# Antibody side chains at the surface of an Mth938 domain

A surface built from helix ends, glycine-containing loops and short strands poses a mixed chemical problem: exposed backbone groups and charged side chains lie beside nonpolar ones, and a binder must accommodate them all. Here an antibody Fv faces such a site on an Mth938 domain-containing protein from Hippocampus comes. All structures and binding effects are computed, not measured.

Target sequence: MSSPEIVSLSWGRMAVKGAPSPYKDCKVWPGGSRAWDWRETGTEHRPGVQVADVQEVLDKGVDLLLIGRGMNMALQVPPSTVERVTATGVQVRVLQTEAAVAEYNRLARGGANVGGVFHSTC

Starting Fv: VH: QVQLQQSGPELVRPGVSVKISCKGSGYNFTNSYIHWVKQSHAESLEWIGVINVKDGSTNYNQKFKDKATMTVDISSSTAYLELARLTSEDSAIYYCARQVANRAYLRYWGQGTLVTVSS VL: DIVMTQTPKFLLVSAGDKVTITCKASQSVLKSLTWYQQKPGQSPKLLIYYTSRRATGVPDRFTGSGYGTDFTFTISTVQAEDLAVYFCQQRLFYPNTFGGGTKVEIK

In silico complex, binder last:
Amino acid sequence: MSSPEIVSLSWGRMAVKGAPSPYKDCKVWPGGSRAWDWRETGTEHRPGVQVADVQEVLDKGVDLLLIGRGMNMALQVPPSTVERVTATGVQVRVLQTEAAVAEYNRLARGGANVGGVFHSTC
Amino acid sequence: QVQLQQSGPELVRPGVSVKISCKGSGYNFTNSYIHWVKQSHAESLEWIGVINVKDGSTNYNQKFKDKATMTVDISSSTAYLELARLTSEDSAIYYCARQVANRAYLRYWGQGTLVTVSS
Amino acid sequence: DIVMTQTPKFLLVSAGDKVTITCKASQSVLKSLTWYQQKPGQSPKLLIYYTSRRATGVPDRFTGSGYGTDFTFTISTVQAEDLAVYFCQQRLFYPNTFGGGTKVEIK
């Protein structure tokens, strides 16, 4: 199973190959994707991304996690969240969402075992 | 305690198939990816592939796609590697190794299964 | 496929010596690099993951470093029980390719 391409990104809209409809925010992993709904974890822009937000992607056995922290980089990613993920042996890259999607797609095309969570608004 | 117990050695003639088992104990079997690795000699490890125990999905090294079939039986906590149409090049030790689903490393390894293909 | 070139292939050392082993990847694997030890007659044992993190129970004399394409594994003061073949493996890309191994022998 391979990591699906993110075929388009605009403010508040992300299309993932194989998904029946676009997302606002999304999670992707080898073989799948779904909406990233912050209500499931109680995440807010501050203090930001929690391990709970990325756990589903980690459970898919990825070796690299991309975090798109927003089009204007408003979503915080605490250093403690990054450390808890990297302690499991998973590489983490935190980028502005357009850059994160570009890097994710490049790695996915290259056959990397990559997943991500992407915030498409602020 | 986590253990992976593999089936015993196989001595077979060319052209037959073998099925190696890897029985897991001491952990939640479905929270696992099982990797298979071939060792032809002391300095040759080759990754065969990985199977997701939860849903049976696989990723194969293309080199082994027509040789190897990975399956799981959740009810017996056992992963299997089937090797088809054996030749002398398939003689090796075959290992299973467990990846905990959210850990990017192989901590637990089976003891290995020696397969010898002789004419 | 990512080719992992591991050097040297063989080391003969005395107890207390420093051992240095390198792996070069044919393209960047970031930090997704693992080191294994395989003692005679045994299965591979995980020593180092994520380039530099020691697995639980692995002594401090074993260290790893690197990034991208160039990786180093070191045994600071080798002991008799460290006689083994050592392997690197990259995990970022499928297939998860191994290096060719380094046999370490103790005089």
């Amino acid at each position: 199973m391979s990591s699906p391409e993110i075929v388009s990104l605009s403010w508040g809209r992300m299309a993932v190959k194989g998904a029946p409809s676009p997302y606002k925010d999304c999670k992707v992993w080898p073989g799948g994707s779904r909406a990233w709904d912050w209500r499931e974890t109680g995440t807010e822009h501050r203090p930001g991304v929690q391990v709970a937000d990325v756990q589903e992607v980690l459970d898919k056995g990825v070796d690299l996690l991309l975090i798109g922290r927003g089009m204007n980089m408003a979503l915080q990613v605490p250093p403690s969240t990054v450390e808890r993920v990297t302690a499991t042996g998973v590489q983490v890259r935190v980028l502005q969402t357009e850059a994160a999607v570009a890097e994710y797609n490049r790695l996915a095309r290259g056959g990397a075992n990559v997943g991500g969570v992407f915030h498409s608004t602020c | 305690q986590v253990q992976l117990q593999q089936s015993g050695p196989e001595l077979v003639r060319p052209g037959v198939s073998v099925k190696i088992s890897c029985k897991g104990s001491g952990y939640n079997f479905t929270n696992s990816y099982i990797h298979w690795v071939k060792q032809s000699h002391a300095e040759s490890l080759e990754w065969i592939g990985v199977i997701n125990v939860k849903d049976g999905s696989t990723n194969y090294n293309q080199k082994f796609k027509d040789k190897a079939t990975m399956t799981v039986d959740i009810s017996s906590s056992t992963a299997y590697l089937e090797l088809a149409r054996l030749t002398s090049e398939d003689s090796a030790i075959y290992y299973c190794a467990r990846q905990v689903a959210n850990r990017a490393y192989l901590r637990y390894w089976g003891q290995g299964t020696l397969v010898t293909v002789s004419s | 496929d990512i080719v992992m070139t591991q050097t040297p292939k063989f080391l003969l050392v005395s107890a207390g010596d420093k051992v240095t082993i390198t792996c070069k990847a044919s393209q960047s694997v970031l930090k997704s690099l693992t080191w294994y030890q395989q003692k005679p007659g045994q299965s591979p044992k995980l020593l180092i993951y994520y380039t530099s993190r020691r697995a639980t129970g692995v002594p401090d004399r074993f260290t790893g470093s690197g990034y991208g394409t160039d990786f180093t594994f070191t045994i600071s003061t080798v002991q008799a029980e460290d006689l083994a073949v050592y392997f690197c493996q990259q995990r970022l890309f499928y297939p998860n390719t191994f290096g060719g191994g380094t046999k370490v022998e103790i005089k």

Numbering is sequential along each chain. Antibody residues are labelled heavy or light, and unlabelled residues belong to the target. Each variant is compared with the parent sequence, the best design up to that point.

## Heavy-chain contacts with a helix and the N terminus

Heavy N102H, in CDR-H3, is predicted to be neutral. The asparagine packs against L58 and D59 and hydrogen-bonds to D59. Histidine retains only the L58 contact, and heavy R103 loses its packing on T88. The bond to D59 appears dispensable, and the parent sequence is kept.

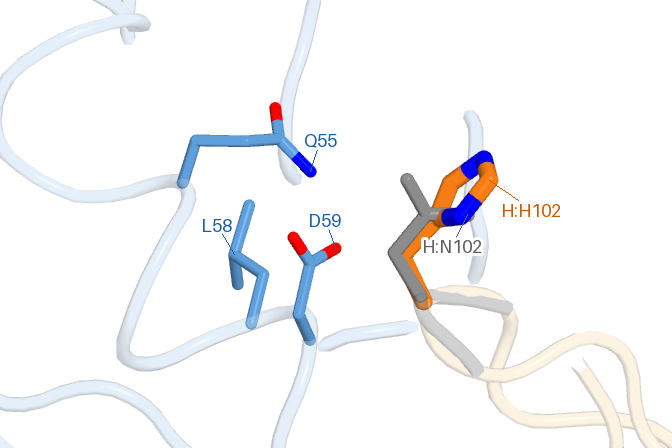
Heavy N102H beside Q55, L58 and D59, with the old side chain gray, the new one orange and target residues blue. Throughout, dashed lines are the polar contacts of just the one model drawn; the discussion ignores those that don't recur across predictions.

Computed binding is also about the same with heavy S57A, which is not adopted. Serine and alanine both rest against M1, suggesting that the hydroxyl adds little at this CDR-H2 position.

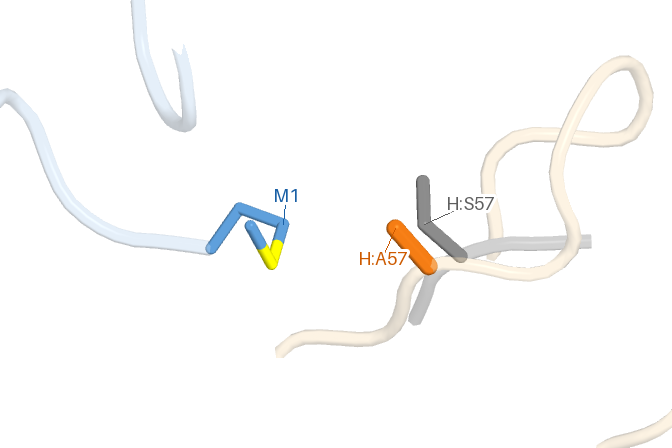
Heavy S57A next to M1.

## Light-chain loops around L64

Light L92W is predicted to impair binding severely. This CDR-L3 leucine packs against L64 and A112, while its backbone hydrogen-bonds to that of N113. With tryptophan, the complex cannot be modelled reliably, possibly because the indole is too large for the space.

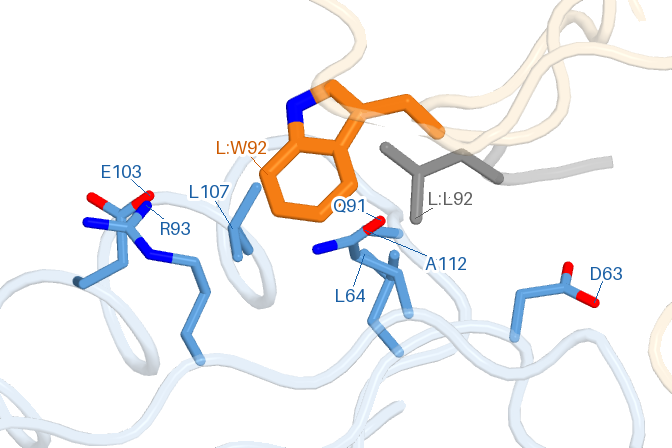
Light L92W amid D63, L64, Q91, L107 and A112.

With light L92A, computed binding again drops sharply. No dependable pose emerges, and a methyl group presumably cannot supply the leucine's nonpolar packing. Both replacements are discarded, and together they suggest a need for intermediate size.

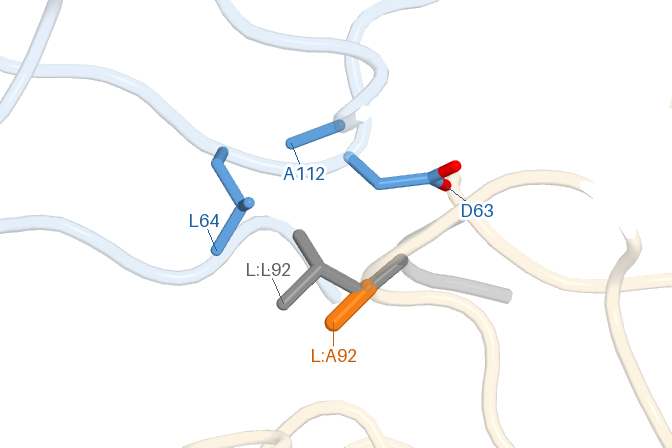
Light L92A near D63, L64 and A112.

Light L30F, in CDR-L1, is predicted to improve binding. Phenylalanine preserves the leucine's contacts with L64 and Q91 and also reaches R93, so its broad ring plausibly covers more of the strand surface. Elsewhere, light Y94 gains a backbone hydrogen bond to G111 and heavy N59 packs against M1, while light R53 loses contact with A87. This variant becomes the parent sequence.

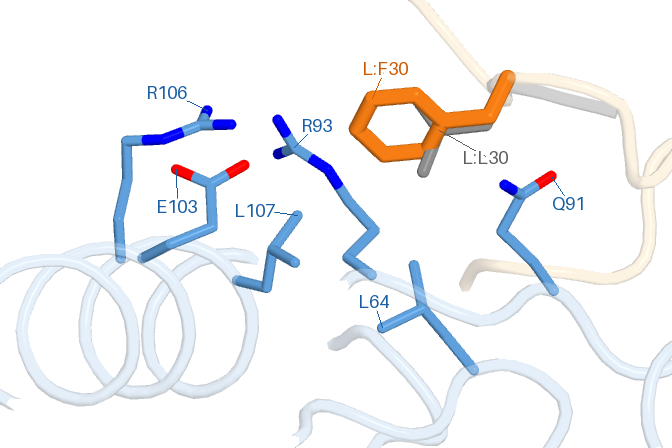
Light L30F with L64, Q91, R93 and L107.

## The flanks of the interface

Heavy N59D combined with heavy Q99L is predicted to be strongly deleterious. In the parent sequence, heavy N59 packs against M1 and hydrogen-bonds to its backbone, while heavy Q99 in CDR-H3 only grazes G61. The variant yields no trustworthy pose and is dropped. Aspartate lacks the amide's hydrogen-bond donor and leucine removes a polar group, but their effects cannot be separated.

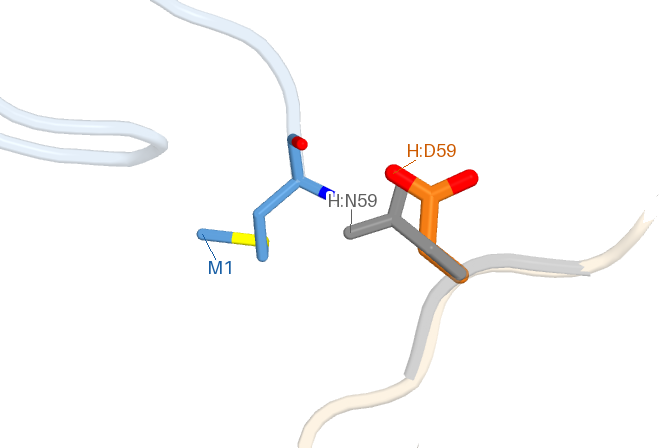
Heavy N59D near M1, with the variant laid onto the earlier design's pose.

Computed binding falls steeply for the pair heavy T58S and light S32Y, which is also set aside. Heavy T58 forms a backbone hydrogen bond with M1, and light S32 lies at the limit of contact with D63 and Q91. The variant's placement is uncertain. Serine could in principle keep a backbone bond, so crowding by tyrosine is a plausible cause, although neither replacement is tested alone.

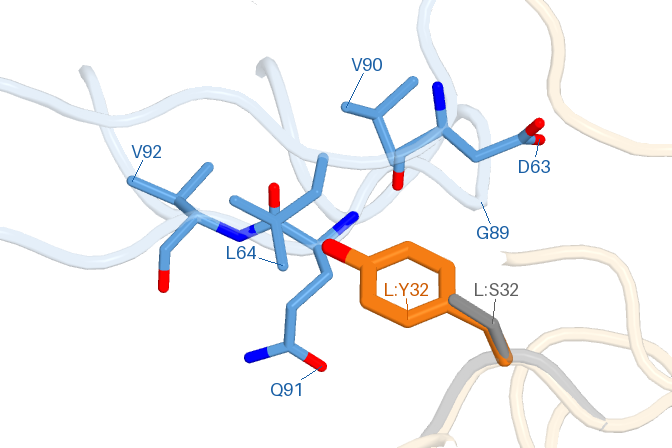
Light S32Y near D63, L64 and Q91, with the variant laid onto the earlier design's pose.

The framework replacement light Y49E is predicted to impair binding greatly and is not retained. Tyrosine hydrogen-bonds to the backbone of A87 and lies against G89, whereas the glutamate variant has no reliable pose. A shorter, negatively charged side chain probably neither covers the glycine nor suits the carbonyl oxygens at a helix end.

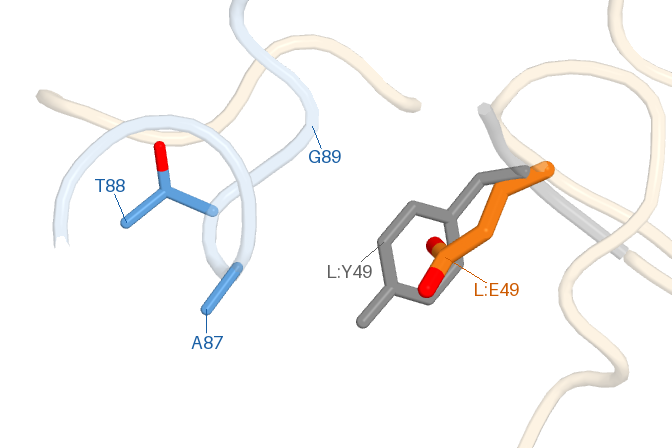
Light Y49E beside A87, T88 and G89.

Heavy N102S leaves computed binding essentially unchanged, and the parent sequence stands. Serine keeps the L58 contact without the bond to D59, and heavy N59 no longer packs against M1. As with histidine, the loss of the D59 bond seems tolerable.

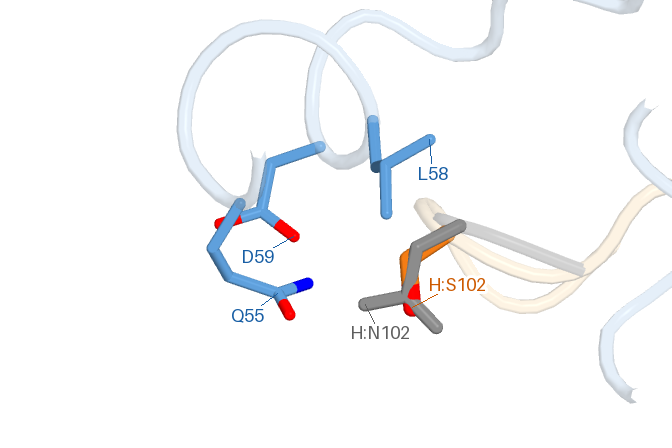
Heavy N102S beside Q55, L58 and D59.

## The region around D63 and T88

Computed binding goes up with light Y94R, in CDR-L3, which is carried forward. Arginine keeps the backbone bond to G111 and the packing on N113, but lacks the hydrogen bond that tyrosine makes to N113. Heavy N59 loses its packing on M1. These contacts do not explain the gain, although a positive charge near D63 may help.

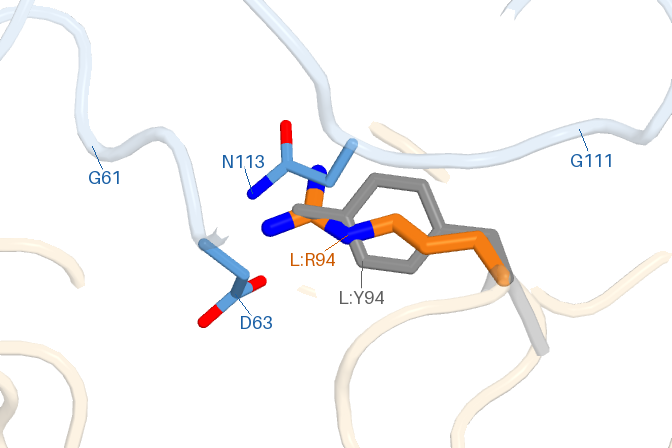
Light Y94R with G61, D63, G111 and N113.

Together, heavy A104S and light S32L are predicted to be beneficial, and both enter the parent sequence. Heavy S104 retains the alanine's backbone bond to T88 and its packing on G89 and V90, and adds a hydrogen bond to D63. Light L32 packs against D63 and Q91, which serine hardly reaches. Meanwhile, light F30 loses a contact with L107, and light L92 loses its A112 packing and N113 backbone bond. The new hydroxyl, the fuller packing or both may account for the gain.

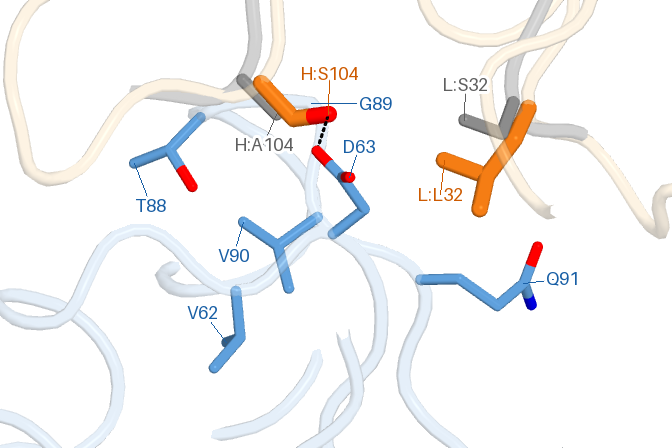
Heavy A104S and light S32L among D63, T88, G89, V90 and Q91.

Heavy Y105W, in CDR-H3, has little effect on computed binding and is not adopted. Tryptophan extends the tyrosine's packing from T88 to G89, and light L92 regains A112. However, light Y49 loses its hydrogen bond to A87 and light R53 its packing there, so gains and losses may cancel.

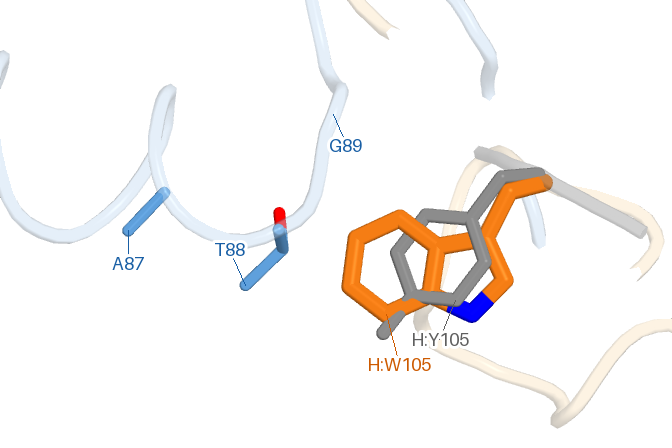
Heavy Y105W beside A87, T88 and G89.

The reversion light R94Y is predicted to impair binding, so arginine stays. In the current parent sequence, light R94 forms a salt bridge with D63 and a hydrogen bond to N113. Tyrosine loses both, keeping only the G111 backbone bond and N113 packing. Arginine is thus favored in two backgrounds, consistent with a benefit from positive charge.

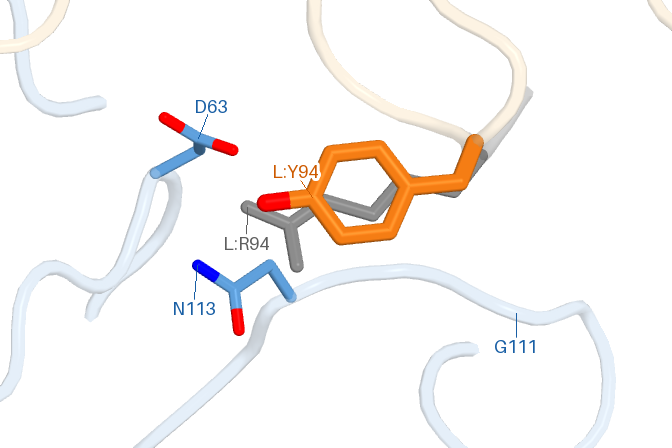
Light R94Y with D63, G111 and N113.

Computed binding goes far down when heavy N102L is paired with light R91T, and the variant is rejected. Heavy L102 packs against D59, giving up the hydrogen bond and the L58 contact. Light T91, in CDR-L3, scarcely reaches D63, where arginine forms a salt bridge. Heavy R103 gains contacts with T88 and G89, and heavy S104 trades its backbone bond to T88 for one to D63, while heavy Y33 loses packing on K60 and G61. Since heavy position 102 tolerates two other replacements, the lost salt bridge is the likelier cause, although this remains unproven.

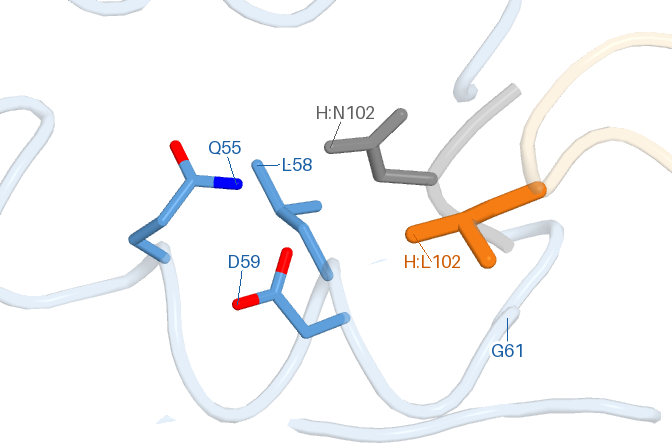
Heavy N102L beside Q55, L58, D59 and G61.

## The assembled interface

The best design combines light L30F, S32L and Y94R with heavy A104S. Its interface is modelled with confidence, and its predicted binding is much better than that of the starting Fv.

Final Fv: VH: QVQLQQSGPELVRPGVSVKISCKGSGYNFTNSYIHWVKQSHAESLEWIGVINVKDGSTNYNQKFKDKATMTVDISSSTAYLELARLTSEDSAIYYCARQVANRSYLRYWGQGTLVTVSS VL: DIVMTQTPKFLLVSAGDKVTITCKASQSVFKLLTWYQQKPGQSPKLLIYYTSRRATGVPDRFTGSGYGTDFTFTISTVQAEDLAVYFCQQRLFRPNTFGGGTKVEIK

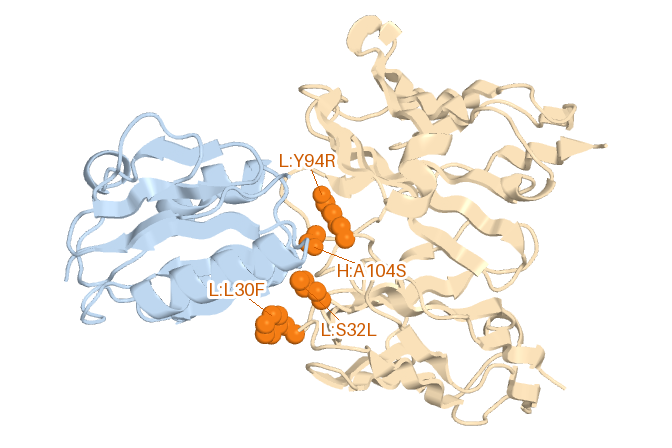
The final complex, with the target pale blue, the binder pale orange and side chains that differ from the start as orange spheres.

The predictions favor positive and hydrogen-bonding partners around D63, supplied by light R91, light R94 and heavy S104. Along the strands bearing L64, Q91 and R93, they favor an aromatic ring at light 30 and a medium-sized hydrophobic side chain at light 92. Leucine at light 32 fits this pattern, although its benefit is seen only together with heavy S104. Tyrosine at light 49 suits the backbone at A87 and G89, supported by light Y50 and the salt bridge from light R53 to E83, neither of which is varied.

Heavy positions 57, 102 and 105 tolerate the single replacements tried, without predicted gain. The predictions argue against a much larger or smaller residue at light 92, glutamate at light 49 and removal of positive charge near D63. Heavy D59, heavy L99 and light Y32 also warrant caution, though each is examined only as part of a pair.